Researcher: What is the target?

Modeller: Sterile alpha motif domain-containing protein 13, isoform X2, from Cricetidae, possibly just one domain of it. The site combines helices and loops, with acidic, polar and hydrophobic side chains.

Researcher: The binder is a nanobody, and both chains are numbered sequentially.

Target: MENGRPPDPADWAVMDVVNYFRTAGFEEQASAFQEQEIDGKSLLLMTRNDVLTGLQLKLGPALKIYEYHVKPLQTKHLKNSSS

Starting binder: QVQLVESGGGLVQPGGSLRLSCVASGFTISDHNVNWFRQAPGKEREFVAGVRSLFRGAYYADSVKGRFTVSRDDAKNTVYLQMNSLKPEDTGVYYCKRRDYRYSYDLWGQGTQVTVSS

Folding the sequences together gives this model.
Amino acid sequence: MENGRPPDPADWAVMDVVNYFRTAGFEEQASAFQEQEIDGKSLLLMTRNDVLTGLQLKLGPALKIYEYHVKPLQTKHLKNSSS
Amino acid sequence: QVQLVESGGGLVQPGGSLRLSCVASGFTISDHNVNWFRQAPGKEREFVAGVRSLFRGAYYADSVKGRFTVSRDDAKNTVYLQMNSLKPEDTGVYYCKRRDYRYSYDLWGQGTQVTVSS
Repeated sequence: MENGRPPDPADWAVMDVVNYFRTAGFEEQASAFQEQEIDGKSLLLMTRNDVLTGLQLKLGPALKIYEYHVKPLQTKHLKNSSS
Repeated sequence: QVQLVESGGGLVQPGGSLRLSCVASGFTISDHNVNWFRQAPGKEREFVAGVRSLFRGAYYADSVKGRFTVSRDDAKNTVYLQMNSLKPEDTGVYYCKRRDYRYSYDLWGQGTQVTVSS
């Protein structure tokens, strides 16, 4: 458990995802993830377009969420899965 | 102009059925989560049912599970609420709502009255 959630994002429940974005400074946007019931497995399957347009967020925050969080989490998961 | 317009309400006996429509203008309804709320006199609006734009489909308040079904017709830009086995407790004004996190306000329809009485 890291920061009170599983180390692998694939094991995150919906509230783990929501709390991740809240602590990262995206409190308003975390509600969009909760409303869609995005758990860790769903987060790892999201496309860029799902994040940029599928959550109906302002573009600035959506780009930061994708580039600084979703994409790196997906990349880290793929590296760990292949090793 | 963006708007939502509800229709299909009316007076019905207990055990009856109604189908409500929520027609969107000025935007594509399938791009958004669309939720149904209801409000009885003297009470706050309460969530009834919704349909998600991503991954997960329909979801329901416990009080309506098994009796209400939400669906979407993208060609008509419309969300439906099929209400079966209606009870007097279901009486109220029914609203559809779109949340768009790019704006500080929700988009609501004007509402349609549903009255369930003997």

Modeller: All structures and binding effects here come from computation, not measurement. The starting binder has no reliable pose. Each mutant is compared with the template, the best design so far.

Researcher: Could H32Y/L54V/G57R cost the binder some grip?

Modeller: No, the predicted grip tightens, and this becomes the template. A pose emerges with binder Y32 against target Q56. In CDR2, V54 nestles among target Q36, I38, D50 and G54, its backbone hydrogen-bonding to Q36, while R57 bonds to target S42 and the E37 backbone. No edit can take sole credit.

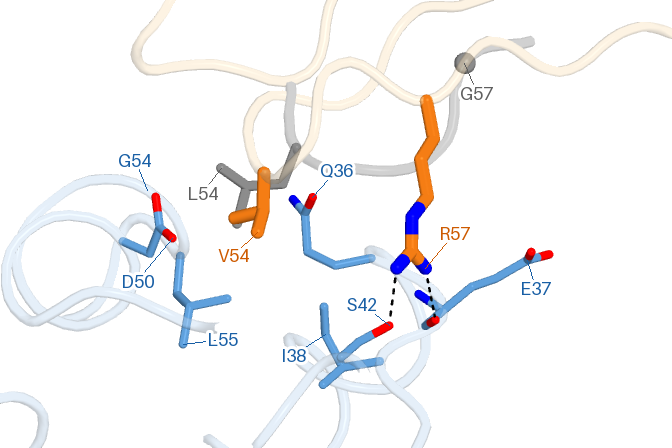
L54V and G57R near target Q36, E37, I38 and S42, with old side chains gray, new ones orange and target residues blue. Only one of the repeated predictions is pictured each time, with dashes for its possible hydrogen bonds; the text follows the consensus of the predictions, so the two can differ.

Researcher: How does R102N in CDR3 look for binding?

Modeller: Very poor in the prediction, with no dependable pose. Binder R102 lies against target Q56 and L57 and shares a backbone hydrogen bond with Q56. Asparagine is probably too short to cover that loop.

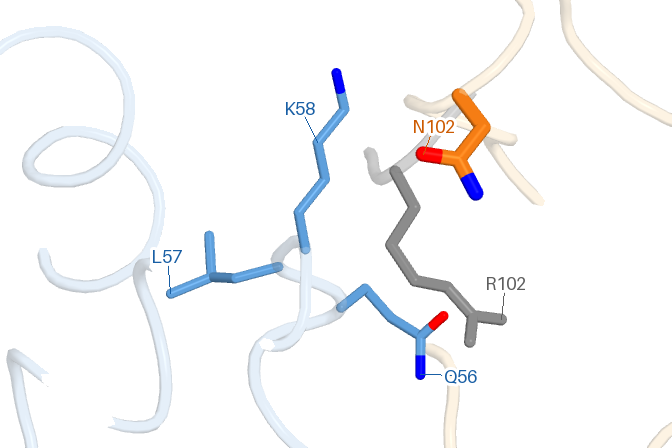
R102N laid onto the template's pose, beside target Q56, L57 and K58.

Researcher: Would the binder bind better or worse after Y101R?

Modeller: Much better, the model predicts, so the edit stays. The tyrosine hydrogen-bonds to target E35 and touches Q56. Arginine makes a salt bridge with E35, keeps Q56, and reaches A32, S31 and the E28 backbone. Binder R99 also gains a salt bridge with E35, and R57 a bond to the Q36 backbone. A long, positive side chain seems to suit this acidic helix.

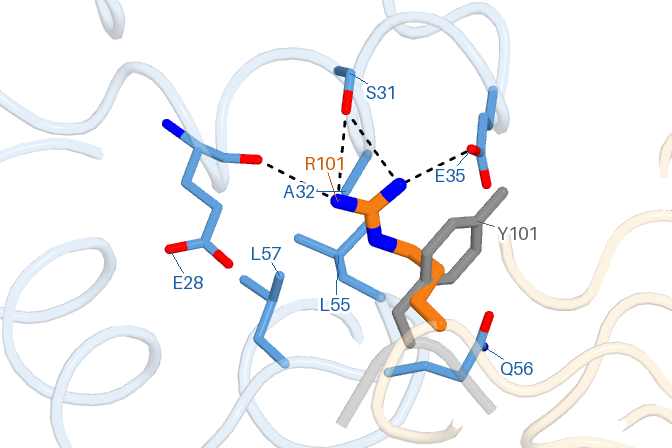
Y101R beside target E28, S31, A32 and E35.

Researcher: True or false: V54D binds less tightly than the template.

Modeller: True, far less tightly by prediction, and the pose becomes uncertain. The valine sits against target I38, M46 and D50. Aspartate would probably bury a charge beside hydrophobic groups and another acid.

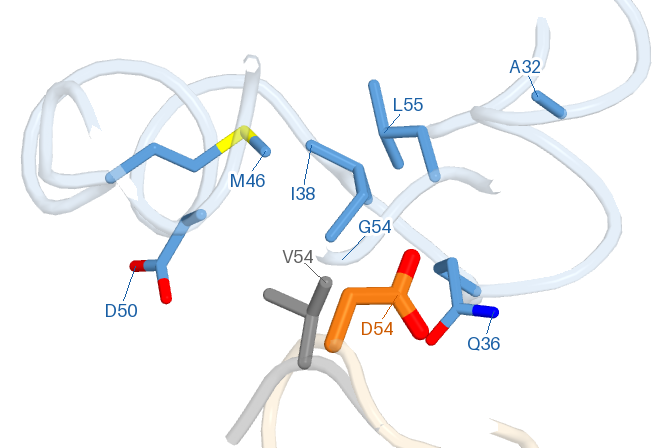
V54D laid onto the template's pose, near target I38, M46 and D50.

Researcher: Could D31T/R56G/A58T loosen the grip?

Modeller: No, the modelled grip tightens, and all three join the template. In CDR1, T31 trades the aspartate's hydrogen bond to target T53 for packing, and keeps the backbone bond to Q56. Binder positions 56 and 58 make no lasting contact before or after, so the contacts leave the gain unexplained.

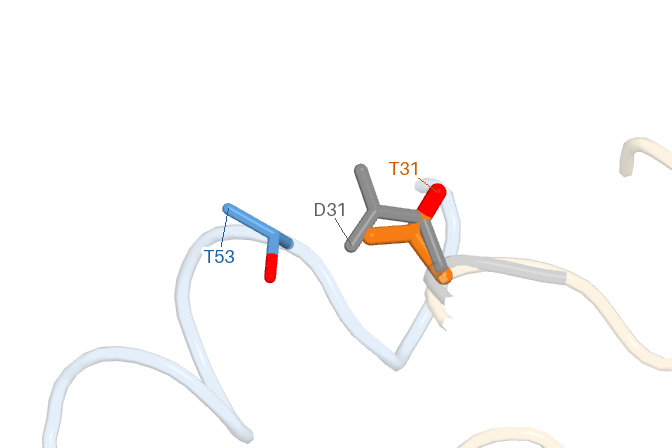
D31T beside target T53.

Researcher: How does F55Y look?

Modeller: Poor; predicted binding deteriorates. Both rings rest on target I38, S42, L45 and M46. Tyrosine adds hydrogen bonds to the S42 and M46 backbone, and binder S53 gains one to target Q56. These may not repay the cost of taking a hydroxyl out of water and onto a largely hydrophobic patch.

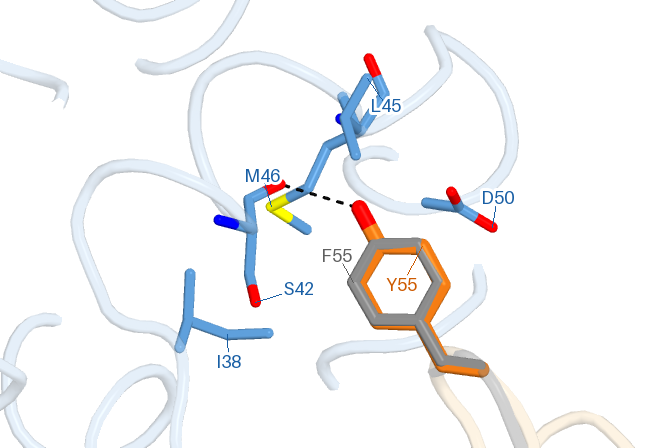
F55Y against target I38, S42, L45 and M46.

Researcher: Better or worse after T31Y/R52S/R101H?

Modeller: Far worse, the model suggests, with no trustworthy pose. The edits remove the salt bridges from binder R52 to target E37 and from R101 to E35, and put a bulky ring where T31 meets target T53. Any of these could contribute.

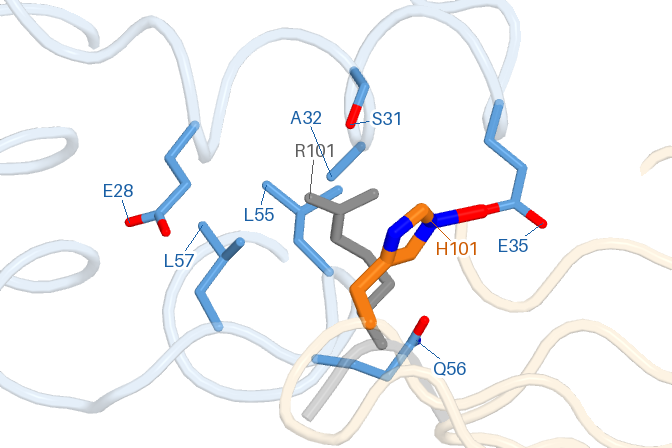
R101H near target E28, S31, A32 and E35.

Researcher: True or false: V34M binds less tightly than the template.

Modeller: False; computed binding is roughly equal. Neither side chain at this CDR1 position makes steady contact with the target. The template keeps valine.

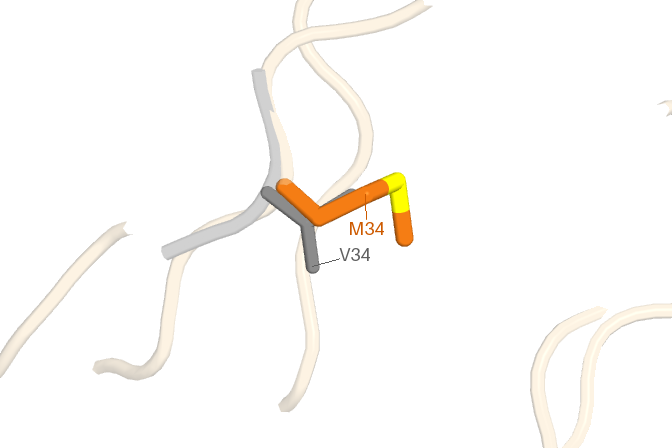
V34M, with no target residue close enough to draw.

Researcher: Could F55I/R99N/D100Y weaken the hold?

Modeller: Yes, the predicted hold loosens greatly, leaving no clear pose. Binder F55 loses its ring and R99 the charge that pairs with target E35. D100 only grazes target Q56, though tyrosine there could bring problems of its own.

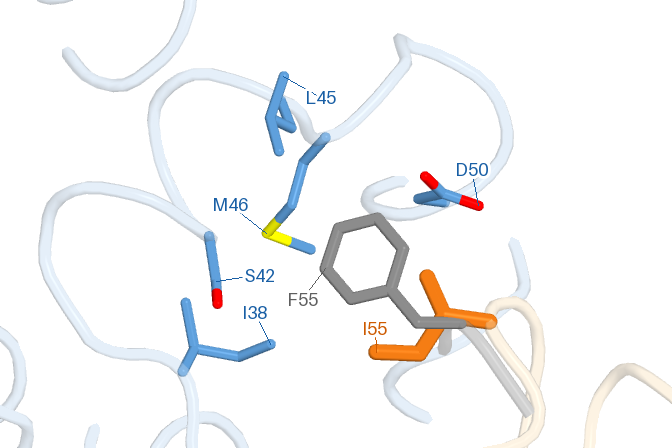
F55I laid onto the template's pose, near target I38, L45 and M46.

Researcher: What is the outlook for R52Y/F55H/R101Y?

Modeller: Very poor; predicted binding collapses and the pose is unresolved. The arginines pairing with target E37 and E35 become neutral, and a more polar ring replaces binder F55. Both charge pairing and hydrophobic packing probably suffer.

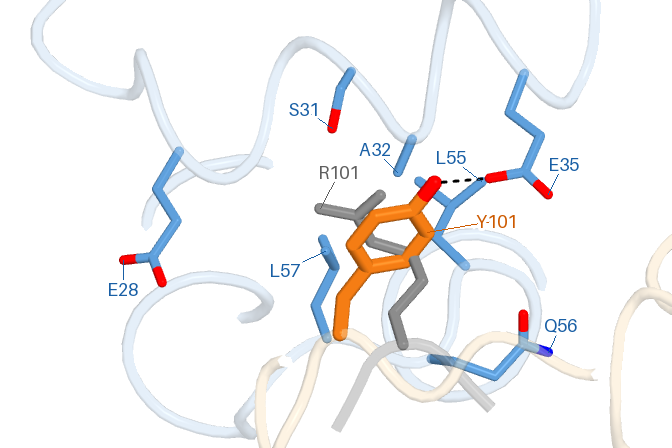
R101Y near target E28, S31, A32 and E35.

Researcher: Would S53A/R99I/R101L bind better or worse?

Modeller: Much worse, according to the model, although a pose survives. Binder L101 still touches target A32 and E35, and I99 brushes Q56, but both salt bridges to E35 vanish. A53 keeps its backbone bond to target Q36 but loses the serine's bonds to Q36 and the G54 backbone. Packing alone seems a poor substitute.

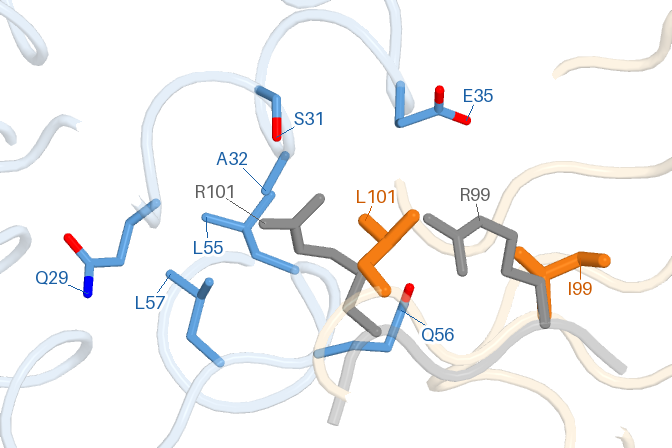
R101L and R99I near target A32, E35 and Q56.

Researcher: True or false: Y32A/F55I/D100T binds less tightly than the template.

Modeller: True, by a wide predicted margin, and its placement is uncertain. The binder gives up the rings covering target Q56 and the patch around L45, and changes the marginal D100. F55I again accompanies a loss, but never appears alone.

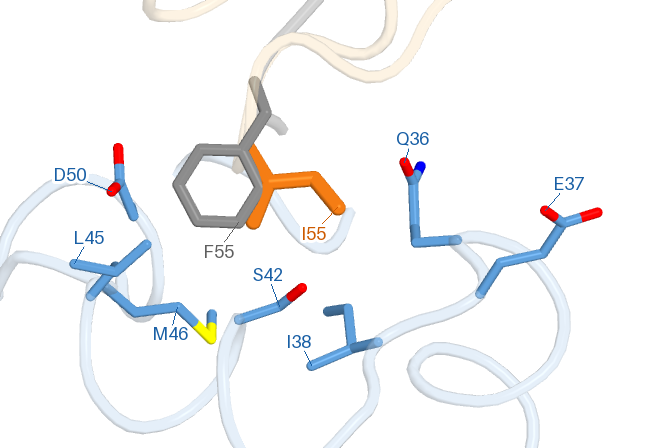
F55I near target I38, S42, L45 and M46.

Researcher: Could T31I/Y32R/V54G cost some grip?

Modeller: Yes, a great deal in the model, which finds no convincing pose. Glycine probably leaves a gap where the valine meets target I38 and M46, while the binder's CDR1 contacts with target T53 and Q56 change too.

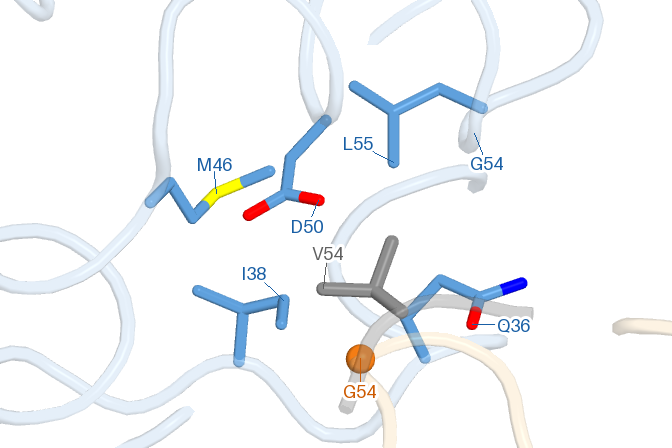
V54G laid onto the template's pose, near target Q36, I38 and M46.

Researcher: How does S53A/V54L/R101L look?

Modeller: Very poor, with much weaker predicted binding and no settled pose. The binder loses the S53 hydroxyl and the R101 charge. Leucine, the starting residue at 54, may also crowd the space between target Q36, I38 and M46.

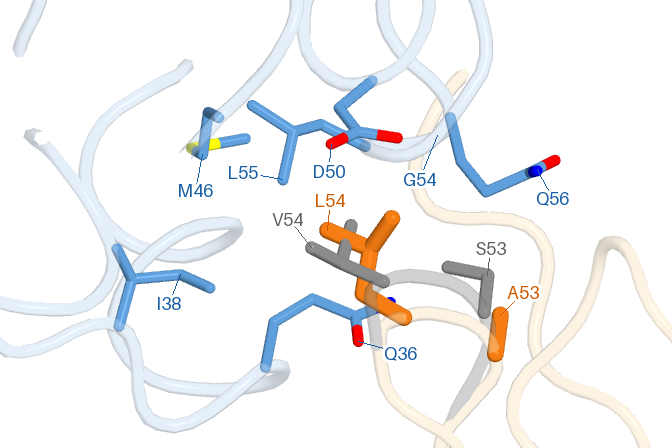
V54L and S53A near target Q36, I38, M46 and G54.

Researcher: Better or worse with T31I/R57E/D100I?

Modeller: Far worse is the prediction, without a reliable pose. Binder R57 donates hydrogen bonds to target S42 and the Q36 and E37 backbone. Glutamate cannot do that and may be repelled by E37, though the two isoleucines could share the blame.

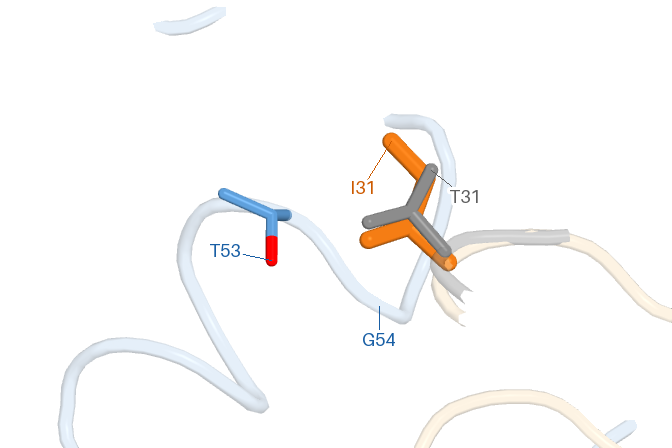
T31I laid onto the template's pose, beside target T53 and G54.

Researcher: True or false: R101Y alone binds less tightly than the template.

Modeller: True, much less tightly in the prediction. Tyrosine still touches target A32, E35 and Q56 and bonds to the L55 backbone. But the E35 salt bridge and the bonds to E28 and S31 go, as does binder R52's bond to the E35 backbone. This reversal confirms the model's preference for arginine here.

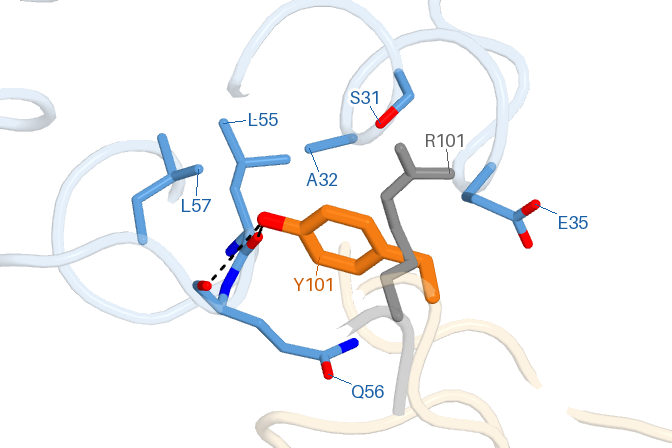
R101Y, with the old binder laid onto the new pose, near target A32, E35 and L55.

Researcher: Could V54L/R99S/R101L loosen the grip?

Modeller: Yes, the computed grip loosens sharply, and no firm pose remains. Both binder arginines facing target E35 are gone, which probably matters, and the larger leucine at 54 may add strain.

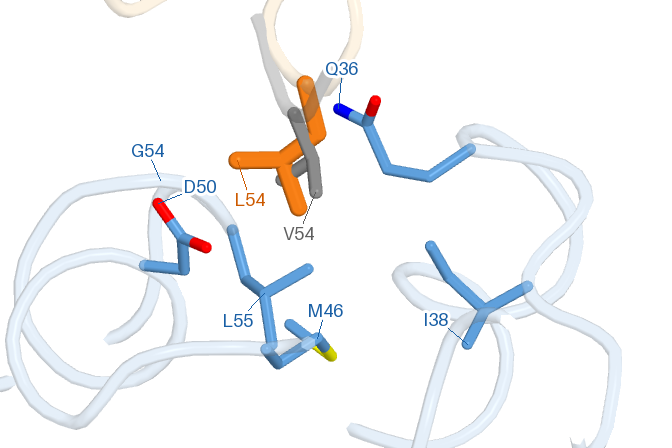
V54L near target Q36, I38, M46 and D50.

Researcher: How does R52K/V54F/R57Y look?

Modeller: Very poor; modelled binding falls steeply and the pose is doubtful. Lysine keeps the charge facing target E37 but offers fewer hydrogen bonds, phenylalanine may overfill the valine's space, and tyrosine is unlikely to reproduce R57's bonds. Their effects cannot be separated.

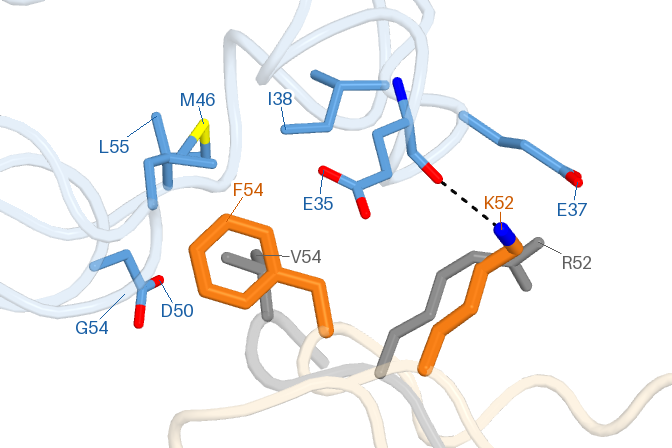
V54F and R52K near target E35, E37, I38 and M46.

Researcher: Which design is best overall?

Modeller: The template carrying D31T/H32Y/L54V/R56G/G57R/A58T/Y101R. It is predicted to bind far better than the start, with moderate confidence in the interface.

Final binder: QVQLVESGGGLVQPGGSLRLSCVASGFTISTYNVNWFRQAPGKEREFVAGVRSVFGRTYYADSVKGRFTVSRDDAKNTVYLQMNSLKPEDTGVYYCKRRDRRYSYDLWGQGTQVTVSS

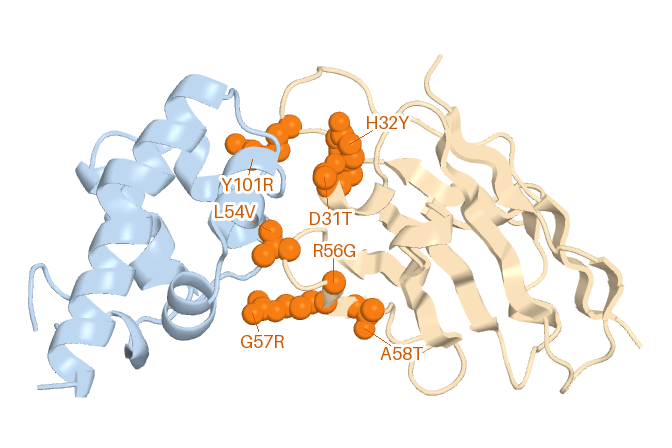
The final complex, with the target pale blue, the binder pale orange and changed side chains as orange spheres.

Researcher: So what does this target want from a binder?

Modeller: The predictions favor arginines along its acidic stretch: binder R99 and R101 at target E35, and R52 and R57 around E37. On the hydrophobic patch near target I38 and M46, they favor compact valine at binder position 54 and phenylalanine at 55. Binder N33 and S53 supply hydrogen bonds to target Q36, while T31, Y32 and the long R102 meet the loop bearing target Q56.

Single edits give the firmest evidence, arguing against aspartate at 54, tyrosine at 55 or 101, and asparagine at 102. Combined edits also suggest avoiding a resized residue 54 or loss of the other interface arginines. Extra hydrogen bonds do not guarantee better predicted binding.